# Replacements in a minibinder against a DUF86 protein

Target, a DUF86 domain-containing protein from Rhizorhabdus wittichii: MDDRKLAHELETIELLVARARETVGKHDRRSFAEDRDAVDATAYRLAMIGEHCKRLPPDLQERHPNLPWRQMVGLRNIVSHAYDEIDTGIIWSAATARLDEIGRMCRDEKRRLDPEGSREGGA

Starting binder, 78 residues: SKTVPEMIDDFVRKLEEAANDEKAFGSIVMNAAIYMAFPKVTPAEFEDFRRRLKALAPKVGPQNQEALNYLIDALRTD

Computed backbone of the complex, before any changes:
Amino acid sequence: MDDRKLAHELETIELLVARARETVGKHDRRSFAEDRDAVDATAYRLAMIGEHCKRLPPDLQERHPNLPWRQMVGLRNIVSHAYDEIDTGIIWSAATARLDEIGRMCRDEKRRLDPEGSREGGA
Amino acid sequence: SKTVPEMIDDFVRKLEEAANDEKAFGSIVMNAAIYMAFPKVTPAEFEDFRRRLKALAPKVGPQNQEALNYLIDALRTD
Repeated sequence: MDDRKLAHELETIELLVARARETVGKHDRRSFAEDRDAVDATAYRLAMIGEHCKRLPPDLQERHPNLPWRQMVGLRNIVSHAYDEIDTGIIWSAATARLDEIGRMCRDEKRRLDPEGSREGGA
Repeated sequence: SKTVPEMIDDFVRKLEEAANDEKAFGSIVMNAAIYMAFPKVTPAEFEDFRRRLKALAPKVGPQNQEALNYLIDALRTD
């Protein structure tokens, strides 16, 4: 996979994480469960995070062994099949547990692709 | 705010209750797979859930065996 395509996948995952975090951040568990638009949008974003994670190369995944890669990449089929049957508390738990960790992985891997993109001198 | 072990206990209970109801069982399988993808779950917790799912298999109706096996496989950590 070339670096431009990989960077695009990481940026897409990062954007999905940020949007999911923004949506759940407006709520607590109870208010989230009562907001069908928020639940549906979050379920979609989790599924798409899984789809884009599936495209990431194995050596990248090996650098982040604490992420549950096998489970994350399986999500699109699950969500697209039966999103109306998915428990809102499960969506809430999934979206509030480790999206930060996924976002950090994306930032770390983007820095690895373009270490010179950081401004030199840092001062 | 249930802990991961408490959530696993709930999933196992619900799957047993739905052992002969294809729609309900399938829904619980999907919710379990989503749940286990994102919280910080330890390898021991994954293996405990898998072990309890395997123990459930004799009680699960034939229409639900494929979904049960899907979940057992989806929870591997190797």

The site was largely helical, with nonpolar target residues such as L46, L75, I78 and I90 bordered by polar R70, Q71, E85 and R98. The binder met it mainly through helix 2, with further contacts from helices 3 and 4 and its tail. All structures and binding effects here are computed estimates that await experimental testing.

Each step was compared with the current lead, initially the starting binder.

## Step 1: A37->S + L75->R

Binder A37, in helix 2, packed on target Q71 and L75, while the binder's own L75, in helix 4, grazed Q71. With A37->S + L75->R, predicted binding went down. No reliable pose emerged. Added polarity at either position could have been responsible.

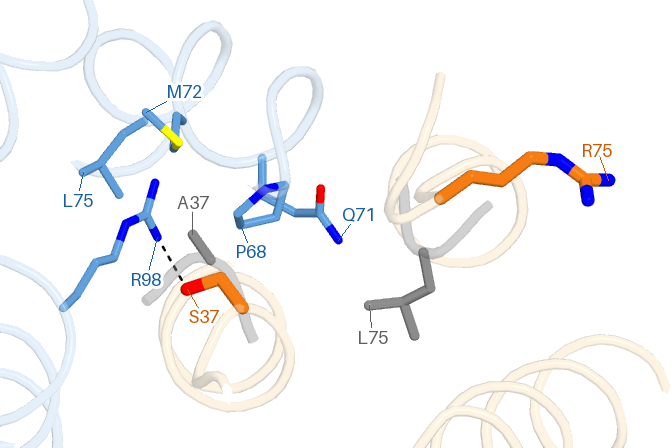
A37->S + L75->R near target Q71, M72 and L75, with old side chains gray, new ones orange and target residues blue. Throughout, dashed lines are the polar contacts of just the one model drawn; the discussion ignores those that don't recur across predictions.

## Step 2: K40->D + F46->M

Binder loop residue K40 brushed target R98 and E101, and F46, in helix 3, rested on Q71. In simulations, the K40->D + F46->M variant was predicted to bind less favorably than the current lead. Its placement was uncertain. Aspartate may have repelled target E101, but the replacements were not separated.

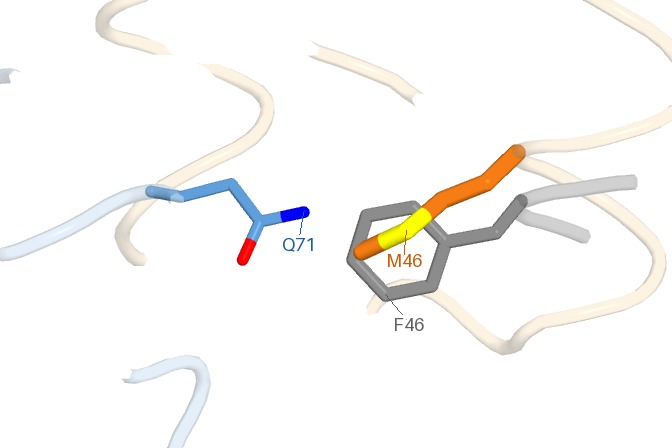
F46->M beside target Q71.

## Step 3: R76->N

Binder R76, in the tail, packed on target R70 despite their like charges, and its backbone hydrogen-bonded to Q71. After R76->N, predicted affinity was lower. The complex could not be modelled dependably. Arginine's long side chain perhaps offered packing that outweighed the repulsion.

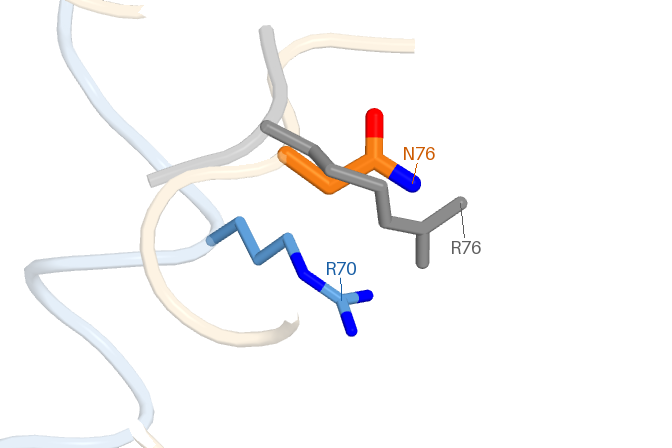
R76->N beside target R70.

## Step 4: M30->F

Binder M30, in helix 2, lay against target I78 and A82. M30->F kept predicted affinity near baseline. The ring retained both partners and reached A43, V79 and I86, but binder I34 lost target I78 and binder A74 lost its hydrogen bond to Q71. Gains and losses may have cancelled.

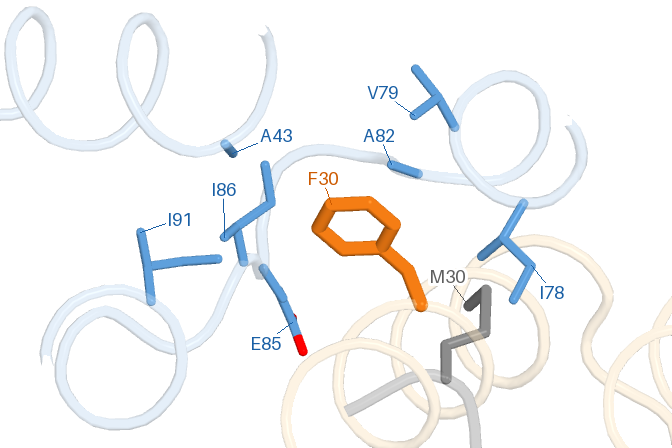
M30->F among target A43, I78, V79, A82 and I86.

## Step 5: I34->E + R76->D

Binder I34, in helix 2, packed on target L75, I78, I86 and I90, and R76 leaned on target R70. I34->E + R76->D shifted computed binding unfavorably. No trustworthy arrangement was found. Burying glutamate among nonpolar residues was a plausible cost, though shortening R76 could also have contributed.

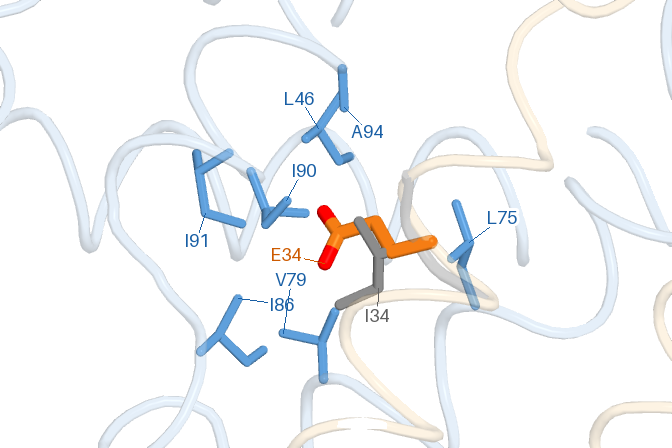
I34->E, laid onto the earlier design's pose, near target L75, I86 and I90.

## Step 6: K23->L + L75->A

Binder K23, in helix 2, just reached target E85, and binder L75 skimmed Q71. With K23->L + L75->A, predicted binding fell. The pose was unresolved, and such faint original contacts explained little. Binder L75 may have supported the fold, but it was never replaced alone.

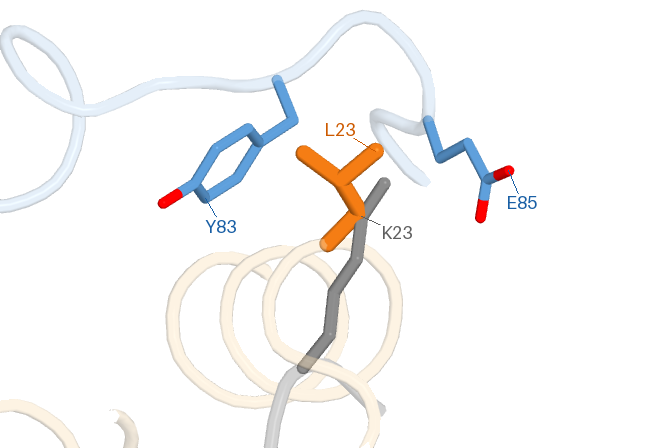
K23->L near target Y83 and E85.

## Step 7: N31->Y

Binder N31, in helix 2, hydrogen-bonded to the backbone of target D87 and packed on I90. The N31->Y variant was predicted to bind less favorably than the current lead. It had no well-defined pose. A bulky ring probably could not reproduce the compact amide's approach to the backbone.

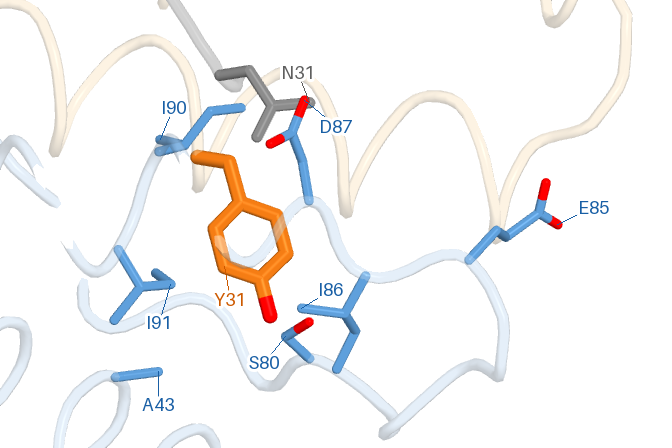
N31->Y near target E85, D87 and I90.

## Step 8: P39->V + A74->V

Binder P39, in the loop after helix 2, grazed target A97 and R98, while A74, in helix 4, made a backbone hydrogen bond to Q71. After P39->V + A74->V, predicted affinity was far higher, and this became the current lead.

V39 packed on target S93. V74 kept the hydrogen bond and added packing on Q71 and G74. Elsewhere, binder K23 formed a salt bridge with target D84, A37 reached M72, and F38 reached I49. The valines seemed to seat the binder more closely, though this step could not divide the credit.

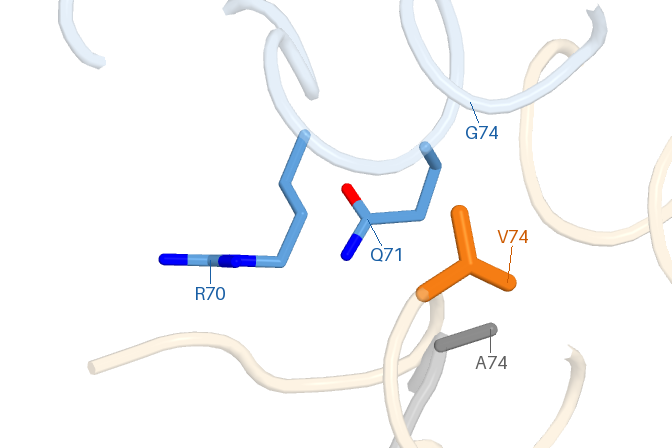
A74->V near target R70, Q71 and G74.

## Step 9: V74->A

Binder V74 packed on target Q71 and G74, and V74->A restored the original residue while retaining V39. This lowered predicted affinity, so V74 stayed. The backbone hydrogen bond survived but the packing vanished, and binder K23 switched from target D84 to E85. Valine evidently contributed, probably by filling space over the target's glycine.

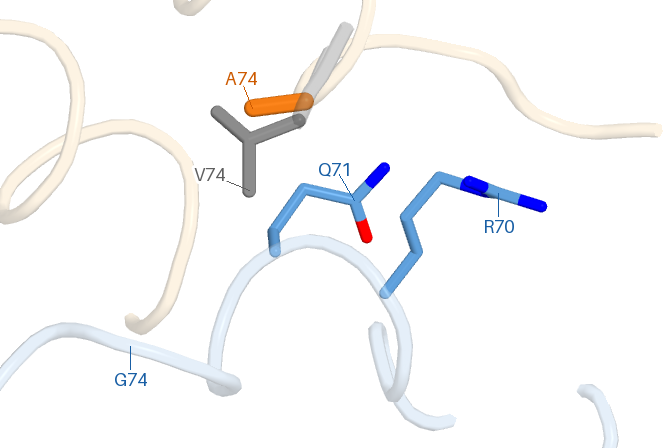
V74->A near target R70, Q71 and G74.

## Step 10: F38->E + Y70->I

Binder F38, in helix 2, sat in a pocket of target L46, I49, M72, L75, A94, L99 and I102. Y70, in helix 4, brushed N77. F38->E + Y70->I shifted computed binding sharply for the worse. No credible pose remained. Charge in that oily pocket was the likelier cause, although both replacements came together.

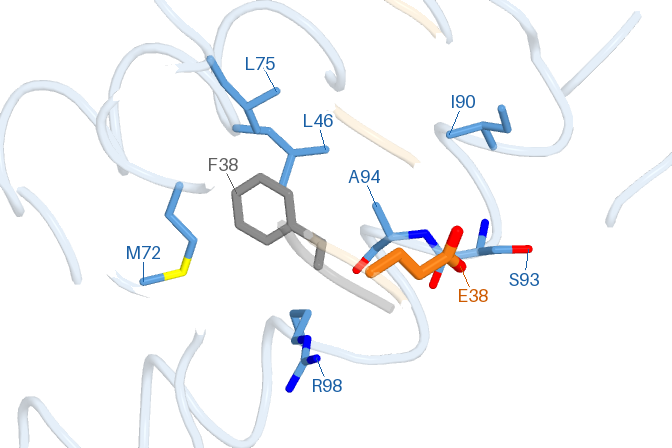
F38->E near target L46, M72, L75 and A94.

## Step 11: F38->L

F38->L replaced the binder's pocket-filling ring with a smaller nonpolar side chain. Predicted binding dropped steeply. The binder could not be placed with any certainty. Hydrophobicity alone appeared insufficient, suggesting that the pocket needed phenylalanine's size or flat shape.

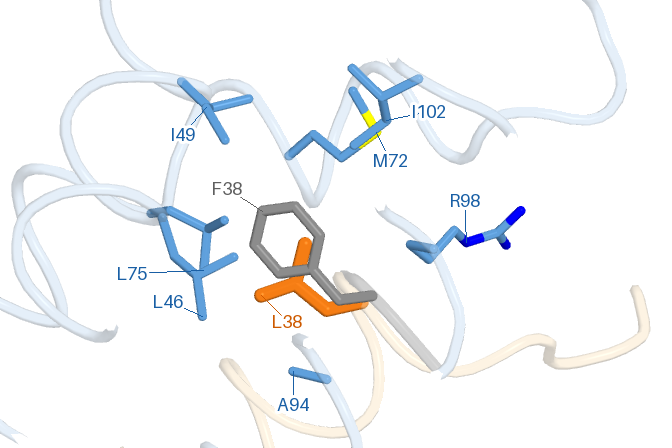
F38->L among target L46, I49, L75 and I102.

## Step 12: S1->R + Y70->F

Binder S1 had no lasting target contact, and Y70 lightly touched target N77. In simulations, S1->R + Y70->F was predicted to bind about as favorably as the current lead, which was kept. R1 stayed uninvolved, F70 packed on target G74, and binder K23 lost its bridge to D84. The tyrosine hydroxyl seemed dispensable here.

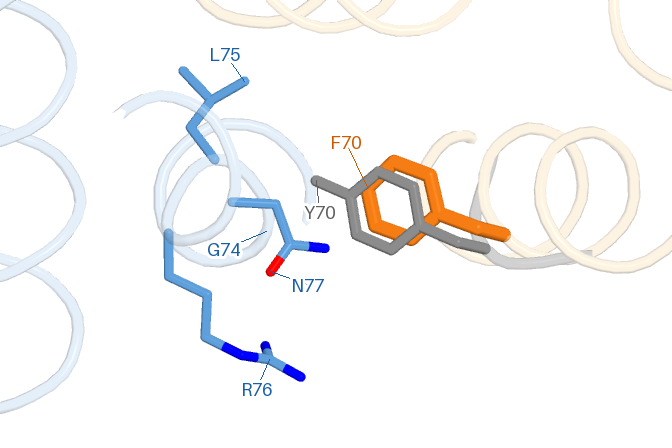
Y70->F near target G74 and N77.

## Step 13: F46->L

Binder F46 rested on target Q71 from helix 3. After F46->L, predicted affinity was higher, making this the current lead. Leucine still packed on Q71. Binder I34 gained target V79 and Y70 hydrogen-bonded to the V73 backbone, while binder Y35, A37 and K40 lost packing on S93, L75 and R98, respectively. These exchanges did not clearly explain the gain, though a smaller residue may have let the helices resettle.

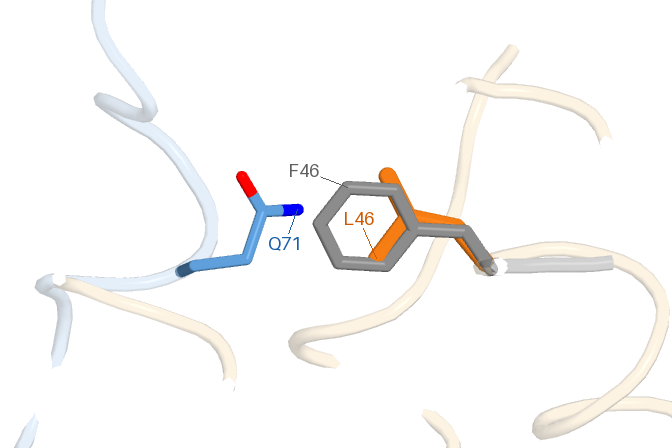
F46->L beside target Q71.

## Step 14: A37->G

Binder A37 packed on target Q71 and M72. A37->G greatly lowered predicted affinity. Glycine only skimmed P68, Q71 and M72, and binder Y70 lost its hydrogen bond; contacts gained elsewhere did not compensate. Removing the methyl probably left a gap and loosened helix 2.

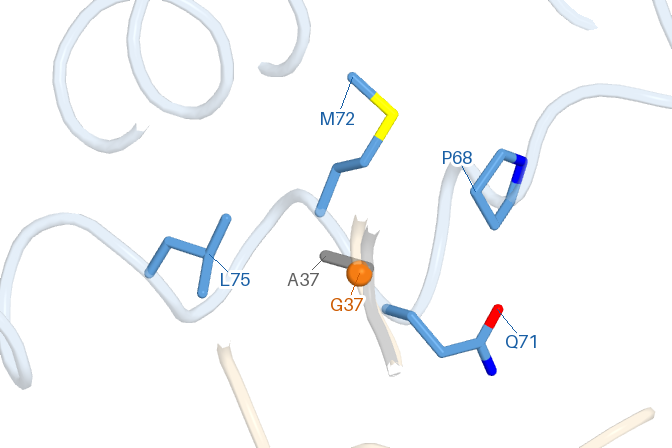
A37->G near target P68, Q71 and M72.

## Step 15: Y35->H + R76->W

Binder Y35, in helix 2, packed on target I90, while R76 packed on target R70 and bonded to it through the backbone. Y35->H + R76->W shifted computed binding very unfavorably. H35 retained I90, but W76 made only glancing contact with R70, and binder L46 lost Q71. A loosened tail would fit step 3, although histidine may have shared the blame.

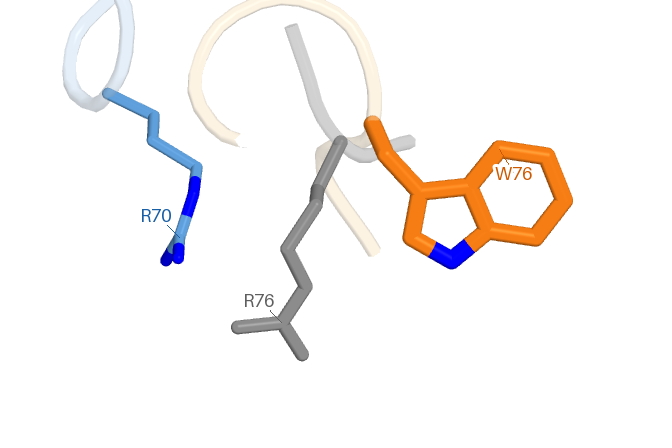
R76->W beside target R70.

## Step 16: K23->I

Binder K23 now only grazed target D84. With K23->I, predicted binding stayed roughly level, and the replacement was not kept. Isoleucine brushed target E85, binder M30 and I34 traded packing partners, and binder E66 formed a salt bridge with target R76. The charge at binder position 23 appeared optional.

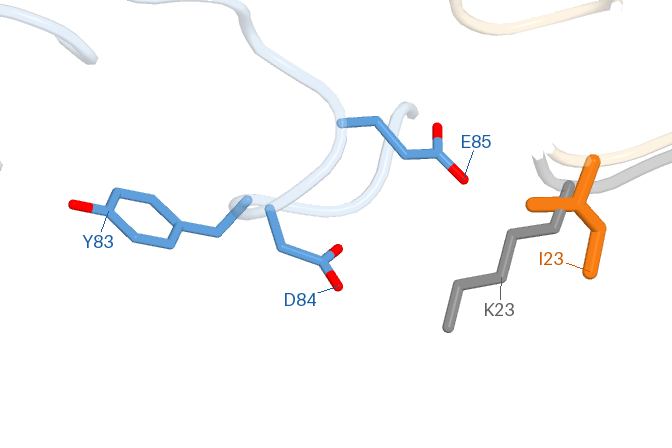
K23->I near target D84 and E85.

## Step 17: A24->R + A37->K

Binder A24, in helix 2, made no consistent target contact, while A37 sat against target Q71 and M72. The A24->R + A37->K variant was predicted to bind far less favorably than the current lead. R24 found no partner. K37 added target L75 and a hydrogen bond to the V73 backbone, but binder F38 lost L75 and I34 lost V79. Lysine may have crowded its nonpolar neighbors out of position, though it was not tested alone.

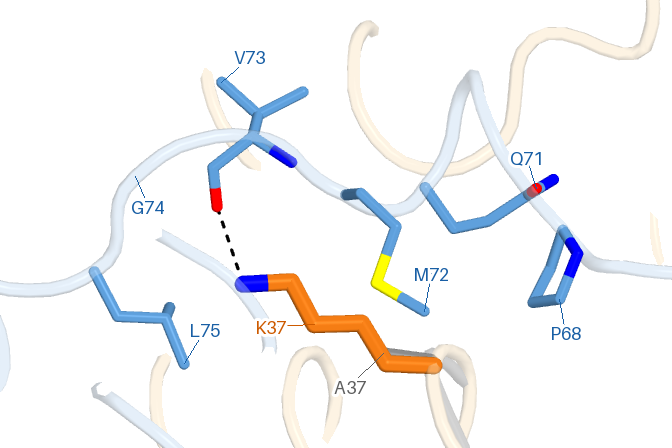
A37->K near target Q71, M72, V73 and L75.

## Step 18: A33->G

Binder A33, in helix 2, faintly touched target Q71 and L75. After A33->G, predicted affinity was about the same, so the current lead stood. Glycine grazed target L75 and I78. Binder K40 gained R98 and E101, while M30 and L46 lost some packing. Unlike A37, this alanine seemed to fill little important space.

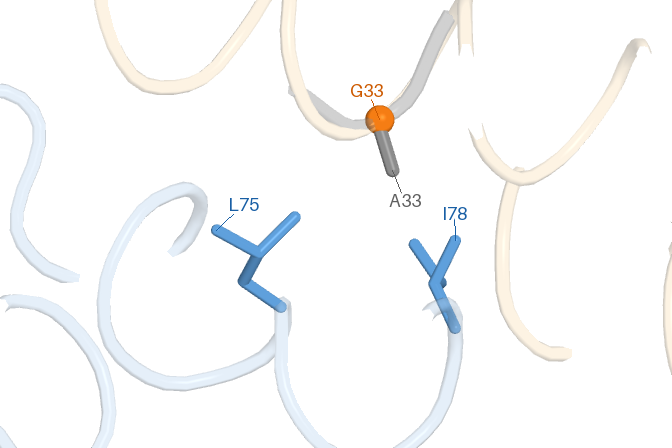
A33->G near target L75 and I78.

## Step 19: K40->H

Binder K40 made marginal contact with target R98. K40->H raised predicted affinity and was carried forward. Histidine packed on R98 and hydrogen-bonded to E101. Binder V74 packed on target Q71 and G74, and Y70 moved its backbone partner from V73 to G74. The ring probably suited this mixed-charge edge by lying against arginine while bonding to glutamate.

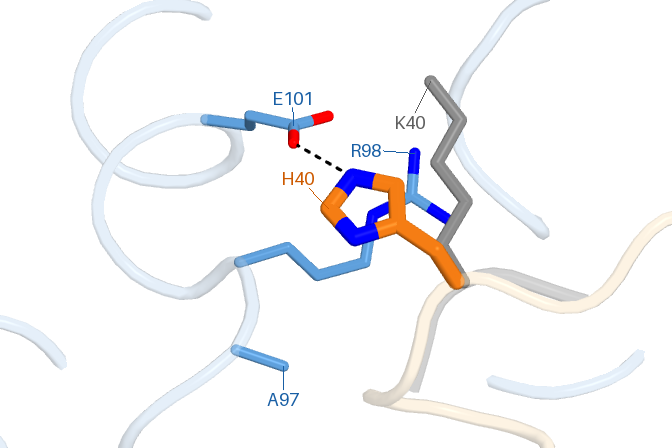
K40->H near target A97, R98 and E101.

## What this target wants from a binder

The best design carried P39->V + K40->H + F46->L + A74->V. It was predicted to bind far better than the start, with a confidently modelled interface.

Final binder: SKTVPEMIDDFVRKLEEAANDEKAFGSIVMNAAIYMAFVHVTPAELEDFRRRLKALAPKVGPQNQEALNYLIDVLRTD

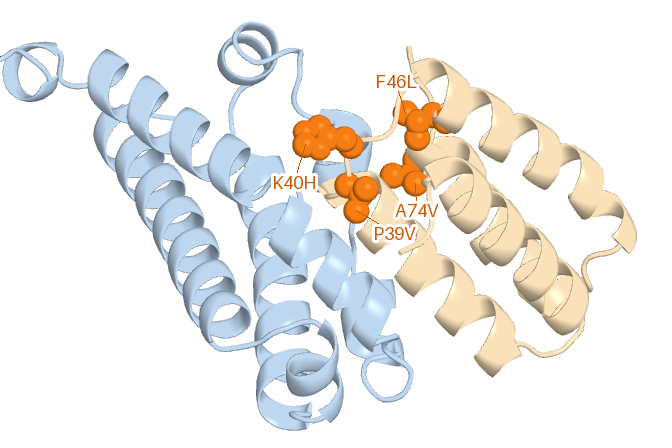
The final complex, target pale blue and binder pale orange, with side chains that differ from the start as orange spheres.

The predictions favored a closely fitted helix 2, with binder F38 filling the pocket around target L46, I49, L75 and I102. Beside it they favored small A37, nonpolar I34 against target I90, and N31 bonding to the target backbone at E85 and D87.

Around that core, they favored binder H40 at target R98 and E101, V74 over Q71 and G74, leucine at 46, and R76 against target R70 despite the shared charge. V39 and Y35 packed near target S93, but their individual value was not isolated. Binder positions 23, 30, 33 and 70 tolerated I, F, G and F, respectively.

The computed results argued against leucine at binder position 38, glycine at 37, tyrosine at 31, alanine at 74 and asparagine at 76. Paired replacements also cautioned against charge at 34, 37 or 38, even where it brought new contacts.